Designing a helical minibinder against a DUF3194 domain-containing protein

The target is an archaeal DUF3194 domain-containing protein, and the starting design is a 64-residue minibinder of two helices.

Target sequence: MADEGKVQKILIRAVIEIAGFPKEHIEATMKKLMENIKENFNLDKYDIFEANQIDKVWSTFSEVEIYFDGVDKVIGFCIDYLPSSVEILEPKNVNIENFKFADVINDLIGKLHQYETVIRSLRASNIRMKKKIEDEGKTGETETQDDTSESD

Starting design: SEEIKEELLRMMSRMLRELREIIIELEELIEEMGEDGGEARRNLAIATQLYRNINTLYKIISSI

Folding the sequences together gives this model.
Amino acid sequence: MADEGKVQKILIRAVIEIAGFPKEHIEATMKKLMENIKENFNLDKYDIFEANQIDKVWSTFSEVEIYFDGVDKVIGFCIDYLPSSVEILEPKNVNIENFKFADVINDLIGKLHQYETVIRSLRASNIRMKKKIEDEGKTGETETQDDTSESD
Amino acid sequence: SEEIKEELLRMMSRMLRELREIIIELEELIEEMGEDGGEARRNLAIATQLYRNINTLYKIISSI
């Protein structure tokens, strides 16, 4: 007889946000994302909300309900798809084995190291742009020093 | 365990603080450079998205 009690089935609700422009692009991106989720996960149901413009950026949300075979897979989904919110609908309590937790932490550490590299690059770029502005100001000041002081 | 969680949260908090400073500097650069600020605008978009990504991961790990 199938032993369904050994695998903890977890149902989550997640909200995924996509922002950008133009409106058609973010709507197409959200549709492609839902197709990807349907192909790779046990998607129970979903809703896509109409895109809304805030300031100069269009934003859309989707709400998904997905079944997972273990909390490690829930966390993996969150790391990969970066939902803006996650709620575990069933069950009330979840457990994770230490080696599965370590796998999740290693994936997160890897992603954070990639982000650290980008942060360092952004900081270096800011320093360069500030120096460029400073140097252009000095060049402008030098050119404006005209020797007209001898006209009495 | 709990010590690893706290260490990760501290690392992400530091990254978020650094990004906030970078974003403020980029906004100032954009104002000052005007039409010459294309690189700063592109970098602002990158920094903003990275801030959102790290903030989302922070919330996820905090909820565990």

Both binder helices lie along a long helical stretch of the target. On helix 1, Leu8, Met11, Met12, Met15 and Leu19 cover the target's Ile105, Leu108, Leu112 and Ile119, while Glu18 and Glu25 form salt bridges with its Arg123 and Lys130. Helix 2 runs back past the target's Met129, Leu122 and Tyr115 to reach Leu82, Cys78 and Ile75.

All structures and effects on binding described here come from computer prediction, not from laboratory measurement. Each trial mutates the binder and compares the result with the running best, initially the starting design.

1. The combination Ser1→Arg, Ile22→Val and Met33→Leu is predicted to be neutral for binding. On helix 1, the shorter Val22 lets go of the target's Leu122 but keeps Arg123 and a backbone hydrogen bond to Asn126. Leu33 rests on the target's Ile133 as methionine did, and Arg1, like serine, only grazes its Phe101. The interface changes little, and the starting design stays.

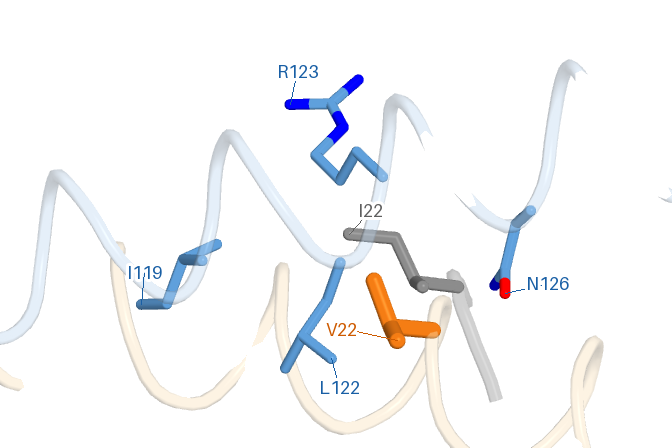
Binder Ile22→Val beside the target's Ile119, Leu122, Arg123 and Asn126, with the old side chain gray, the new one orange and target residues blue. Dashes in these pictures mark polar contacts in a single prediction; the text goes by what most predictions agree on, which may be fewer bonds.

2. With Ser1→Arg and Ile4→Met, the binder is expected to bind the target about as before. This time the N-terminal Arg1 lies against the target's Phe101 and hydrogen-bonds to Asn98 and the backbone of Ile96. Met4 takes over isoleucine's contact with the target's Ile105. Bonds at a flexible chain end may be worth little, and neither mutation is kept.

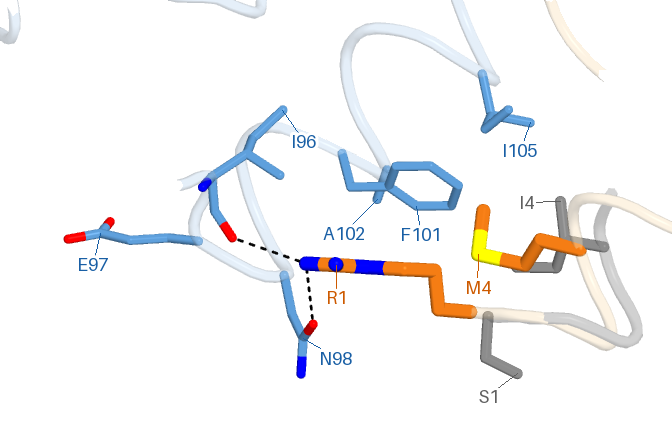
Binder Ser1→Arg and Ile4→Met near the target's Ile96, Asn98, Phe101 and Ile105.

3. Relative to the running best, Met15→Ile with Ala45→Arg raises predicted affinity. Ile15, in the middle of helix 1, keeps the target's Leu112, Glu116 and Ile119 but gives up Tyr115. Arg45 on helix 2 only brushes the target's Val57, while binder Ile64 gains the target's Val71 and Phe101. A stiffer, branched side chain at 15 may seat the helices better, though neither mutation is tested alone. Both are carried forward.

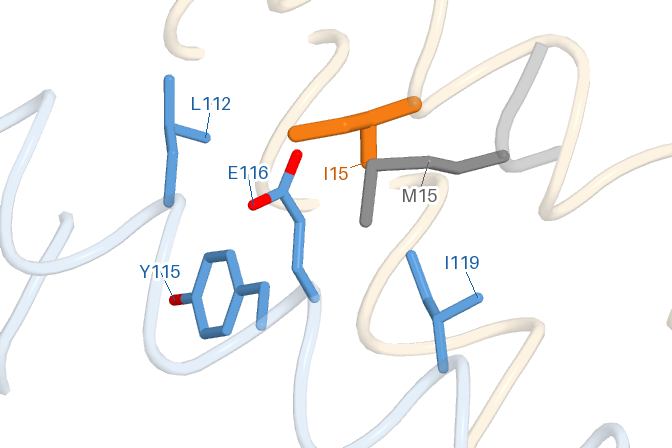
Binder Met15→Ile among the target's Leu112, Tyr115, Glu116 and Ile119.

4. The set Leu29→Asp, Asn53→Tyr and Leu57→Val is computed to be unfavorable for binding. Asp29 retains the target's Lys130 but loses Asn126 and Met129. On helix 2, Tyr53 spreads over more target surface but forfeits asparagine's hydrogen bonds to Tyr115 and the Cys78 backbone. Val57 keeps the target's Leu108 but no longer reaches Cys78. Lost hydrophobic cover or lost polar pairing could each be responsible, and the set is discarded.

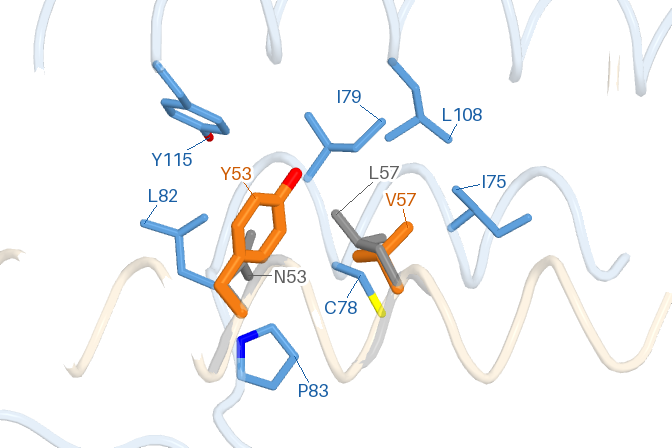
Binder Asn53→Tyr and Leu57→Val near the target's Cys78, Ile79, Leu82, Leu108 and Tyr115.

5. Carrying Ile54→Leu and Ile64→Ser, the binder is predicted to bind less readily. Leu54 keeps the target's Tyr115 and adds Leu112. At the C-terminus, however, the small, polar Ser64 has no lasting contact where isoleucine covered the target's Val71 and Phe101. Uncovering that hydrophobic patch is a plausible cause, and the running best stands.

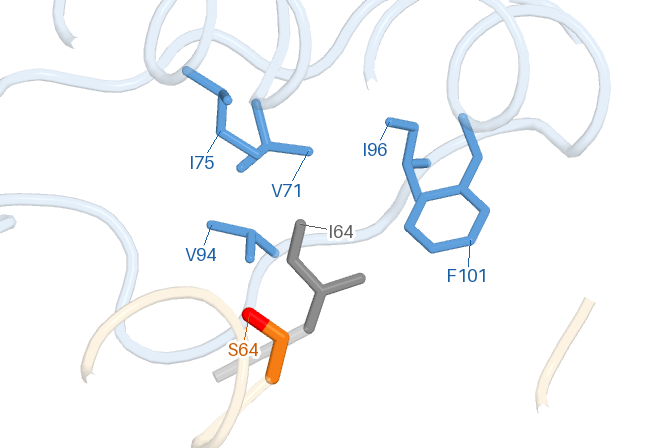
Binder Ile64→Ser near the target's Val71, Ile75 and Phe101.

6. Against the running best, Met11→Tyr, Glu25→Asp and Arg52→Lys together raise predicted affinity. Tyr11 preserves methionine's contact with the target's Leu112, and also leans on and hydrogen-bonds to Glu116. Asp25 keeps the salt bridge to the target's Lys130 but drops a hydrogen bond to Asn126, and Lys52 pairs with its Glu17 as arginine did. Tyrosine seems the likeliest contributor, since a ring with a hydroxyl suits a border between nonpolar and charged surface. All three are kept.

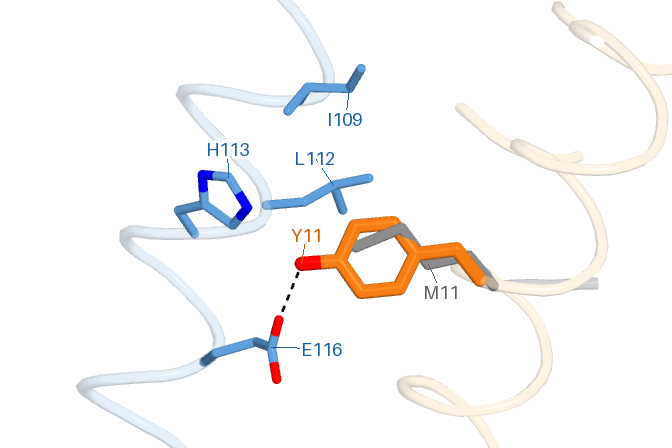
Binder Met11→Tyr beside the target's Ile109, Leu112, His113 and Glu116.

7. The trio Tyr11→Met, Met12→Ile and Leu26→Ala is predicted to be strongly unfavorable for binding. Met11 loses hold of the target's Glu116, and the salt bridge from binder Arg14 to that residue also disappears. Ile12 still meets the target's Leu112, but Ala26 scarcely reaches Asn126, on which leucine rested. Helix 1 appears to loosen at several points, and none of the mutations is retained.

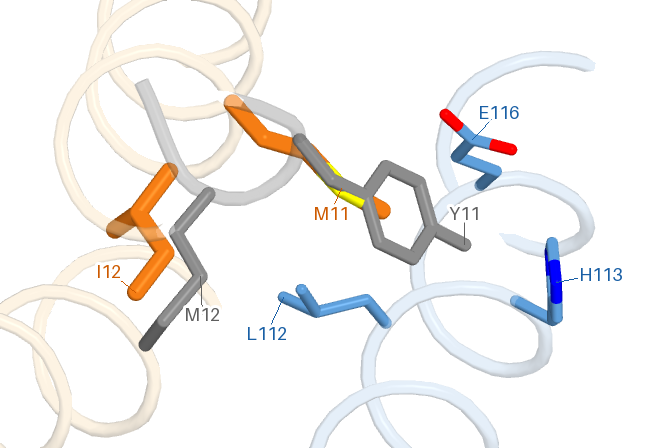
Binder Tyr11→Met and Met12→Ile near the target's Leu112, His113 and Glu116.

8. With Met12→Pro, Met33→Val and Leu50→Gln, the modelled binder binds far less readily. Pro12 still touches the target's Leu112, but proline lacks the backbone NH that a helix needs. Gln50 sets a polar amide against the target's Tyr115 and Val118, previously covered by leucine, and Val33 keeps Ile133 but loses Met129. A distorted helix or poorly buried amide could explain the drop. The set is rejected.

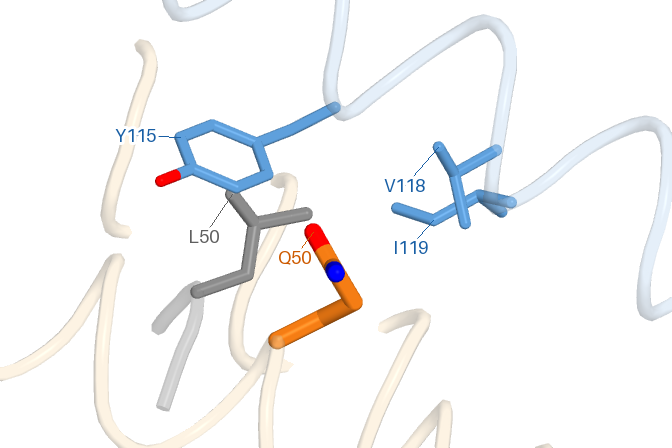
Binder Leu50→Gln beside the target's Tyr115, Val118 and Ile119.

9. Compared with the running best, Met12→Val plus Ile15→Val sharply lowers predicted affinity. Val12 stays on the target's Leu112, whereas Val15 leaves it and keeps only Glu116. Salt bridges from binder Arg14 and Lys52 to the target's Glu116 and Glu17 also vanish. Valine is short and a poor helix former, so two close together may underfill the interface or weaken helix 1. Neither is kept.

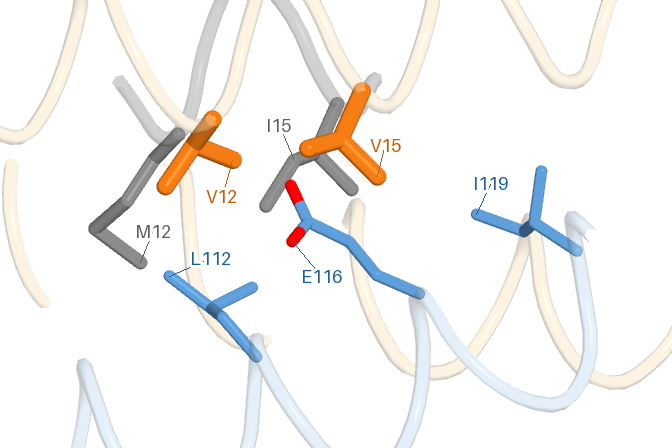
Binder Met12→Val and Ile15→Val near the target's Leu112, Glu116 and Ile119.

10. The combination Ser1→Phe, Ile4→Phe and Asp25→Glu is computed to be highly unfavorable for binding. Phe1 settles against the target's Phe101, Phe4 replaces isoleucine on its Ile105, and Glu25 recovers the hydrogen bond to Asn126 while holding Lys130. These contacts look no poorer and do not explain the result. The running best is unchanged.

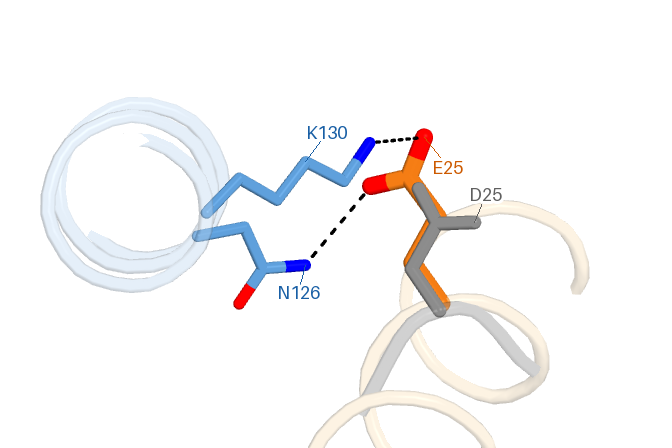
Binder Asp25→Glu beside the target's Asn126 and Lys130.

11. Given Leu19→Met, Leu26→Arg and Asn43→Gly, the binder is expected to bind much as before. Met19 holds the target's Ile119 as leucine did. Arg26 adds hydrogen bonds to the target's Asn126 and Leu122 backbone and reaches Met129. On helix 2, Gly43 surrenders asparagine's hydrogen bond to the target's Ser125 and most of its contact with Leu122. Gains and losses may cancel, and the set is not adopted.

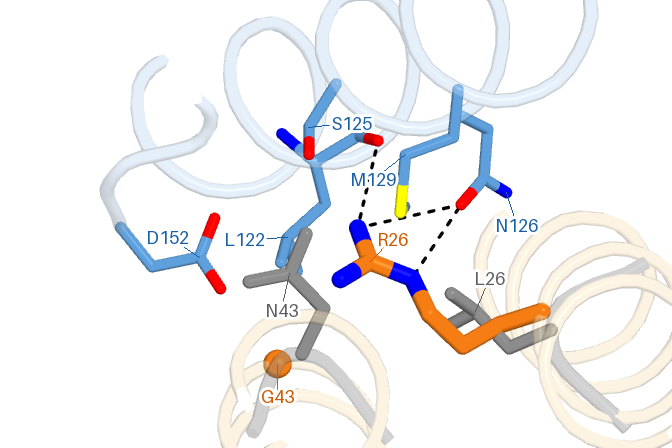
Binder Leu26→Arg and Asn43→Gly near the target's Leu122, Ser125, Asn126 and Met129.

12. With the running best as the baseline, Ile15→Met, Glu32→Ala and Ile54→Val greatly lower predicted affinity. Met15 touches the target's Leu112, Tyr115 and Ile119 but leaves Glu116. Val54 remains on the target's Tyr115, and position 32 hardly meets its Ile133 in either form. The result agrees with trial 3 in suggesting a preference for isoleucine at 15, although the contacts do not explain so large a fall. All three are dropped.

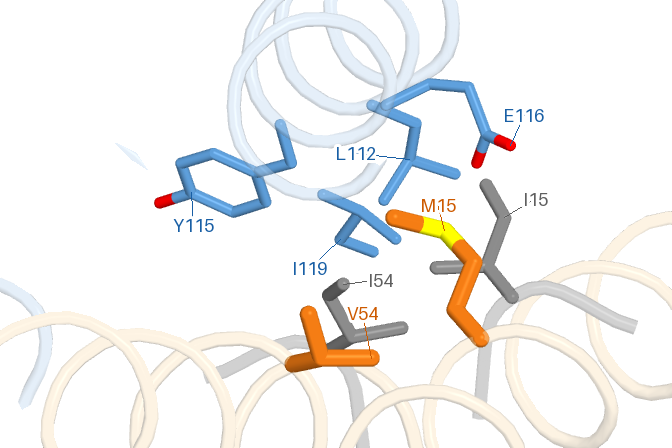
Binder Ile15→Met and Ile54→Val near the target's Leu112, Tyr115, Glu116 and Ile119.

13. The set Ile22→Val, Ile54→Thr and Thr56→Val is predicted to be favorable for binding. Val56 trades threonine's hydrogen bond to the target's Ser84 backbone for broader packing against Cys78, Ser85 and Val86. Thr54 withdraws to a light touch on the target's Leu112 and Tyr115, and Val22 keeps only its Leu122. Binder Tyr11 gains a hydrogen bond to the target's His113. Since Val22 appeared in a neutral set in trial 1, the helix 2 mutations may matter more, perhaps by matching nonpolar surfaces at 56. All three are carried forward.

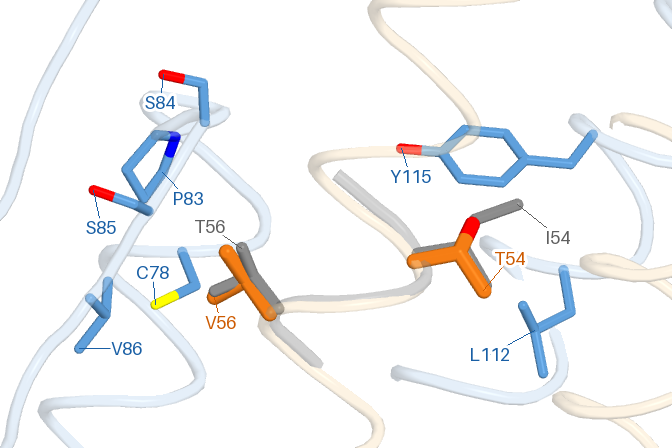
Binder Ile54→Thr and Thr56→Val near the target's Cys78, Ser84, Ser85, Val86 and Tyr115.

14. With Ser1→Arg, Ile24→Gly and Ile60→Leu, the binder is predicted to bind about as readily as the running best. Arg1 repeats its contacts from trial 2, and position 24 makes no steady target contact either way. Leu60, late in helix 2, extends from the target's Ile75 to Val74, Cys78 and Ile88. Glycine's tendency to destabilize helices could be masking a benefit. The set is not kept.

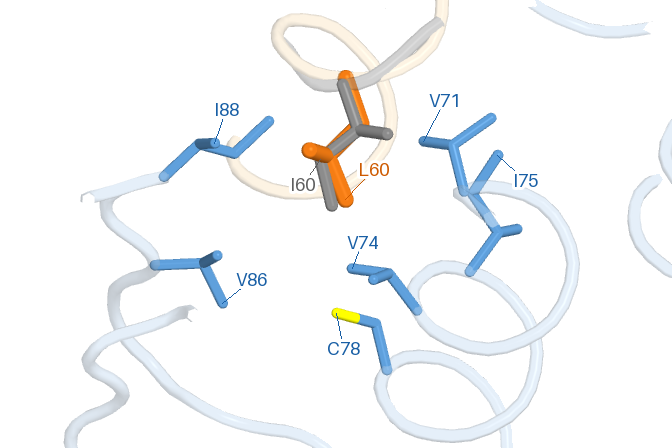
Binder Ile60→Leu among the target's Val74, Ile75, Cys78 and Ile88.

15. Relative to the running best, Ser1→Arg, Ile4→Met and Ile60→Leu leave predicted affinity near baseline. Arg1 again hydrogen-bonds to the target's Ile96 backbone and Asn98, Met4 sits on its Ile105, and Leu60 reaches Val74, Ile75 and Ile88. No gain appears even without Gly24, suggesting that these extra contacts add little. The running best stays.

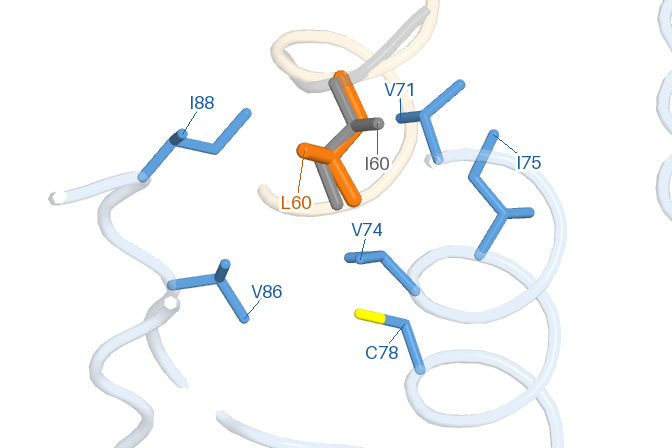
Binder Ile60→Leu beside the target's Val74, Ile75 and Ile88.

16. The combination Ile4→Met, Lys59→Gln and Ser63→Ala is computed to be neutral for binding. Met4 preserves the contact with the target's Ile105, and position 59 stays clear of the target. Ala63 skims the target's Val94, where serine skimmed both Ile88 and Val94. These positions seem to tolerate mild changes, and none is adopted.

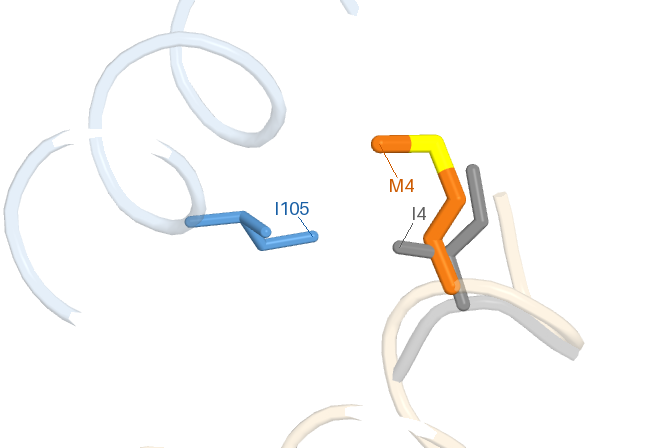
Binder Ile4→Met against the target's Ile105.

The best design overall comes from trial 13. It carries Met11→Tyr, Met15→Ile, Ile22→Val, Glu25→Asp, Ala45→Arg, Arg52→Lys, Ile54→Thr and Thr56→Val. Its interface is modelled with confidence, and it is predicted to bind far better than the starting design.

Final design: SEEIKEELLRYMSRILRELREVIIDLEELIEEMGEDGGEARRNLRIATQLYKNTNVLYKIISSI

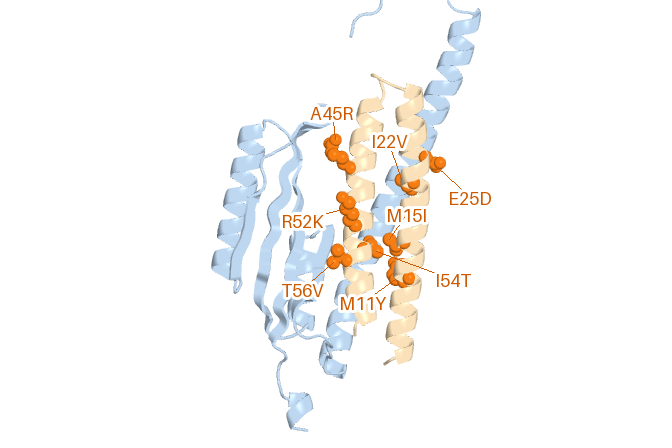
The final complex, with the target pale blue, the binder pale orange and side chains that differ from the start as orange spheres.

Because the mutations come in groups, the preferences at single positions are inferences. On binder helix 1, the predictions favor a hydrophobic run of Leu8, Met12, Ile15 and Leu19 over the target's Ile105, Leu108, Leu112 and Ile119. They favor tyrosine at 11, hydrogen-bonded to the target's His113 and Glu116. The favored design borders this run with complementary charges, Arg14 facing the target's Glu116 and Glu18 and Glu21 facing its Arg123. Binder Leu29 and Met33 cover the target's Met129 at the far end.

On helix 2, the predictions favor Leu50 against the target's Tyr115 and Val118, and a small polar Asn53 bonded to its Tyr115 and Cys78 backbone. They also favor nonpolar Val56, Leu57 and Ile64 on the target's Val86, Cys78, Leu108 and Val71, with Lys52 facing its Glu17.

The predictions weigh against sets that put proline or short branched residues at binder position 12, replace Ile15, introduce polar side chains at 29, 50 or 64, or place phenylalanines at 1 and 4. Extra contacts from Arg1 or Leu60 bring no evident predicted gain, so the fit along the middle of the helices appears to matter more than added contacts near the chain ends.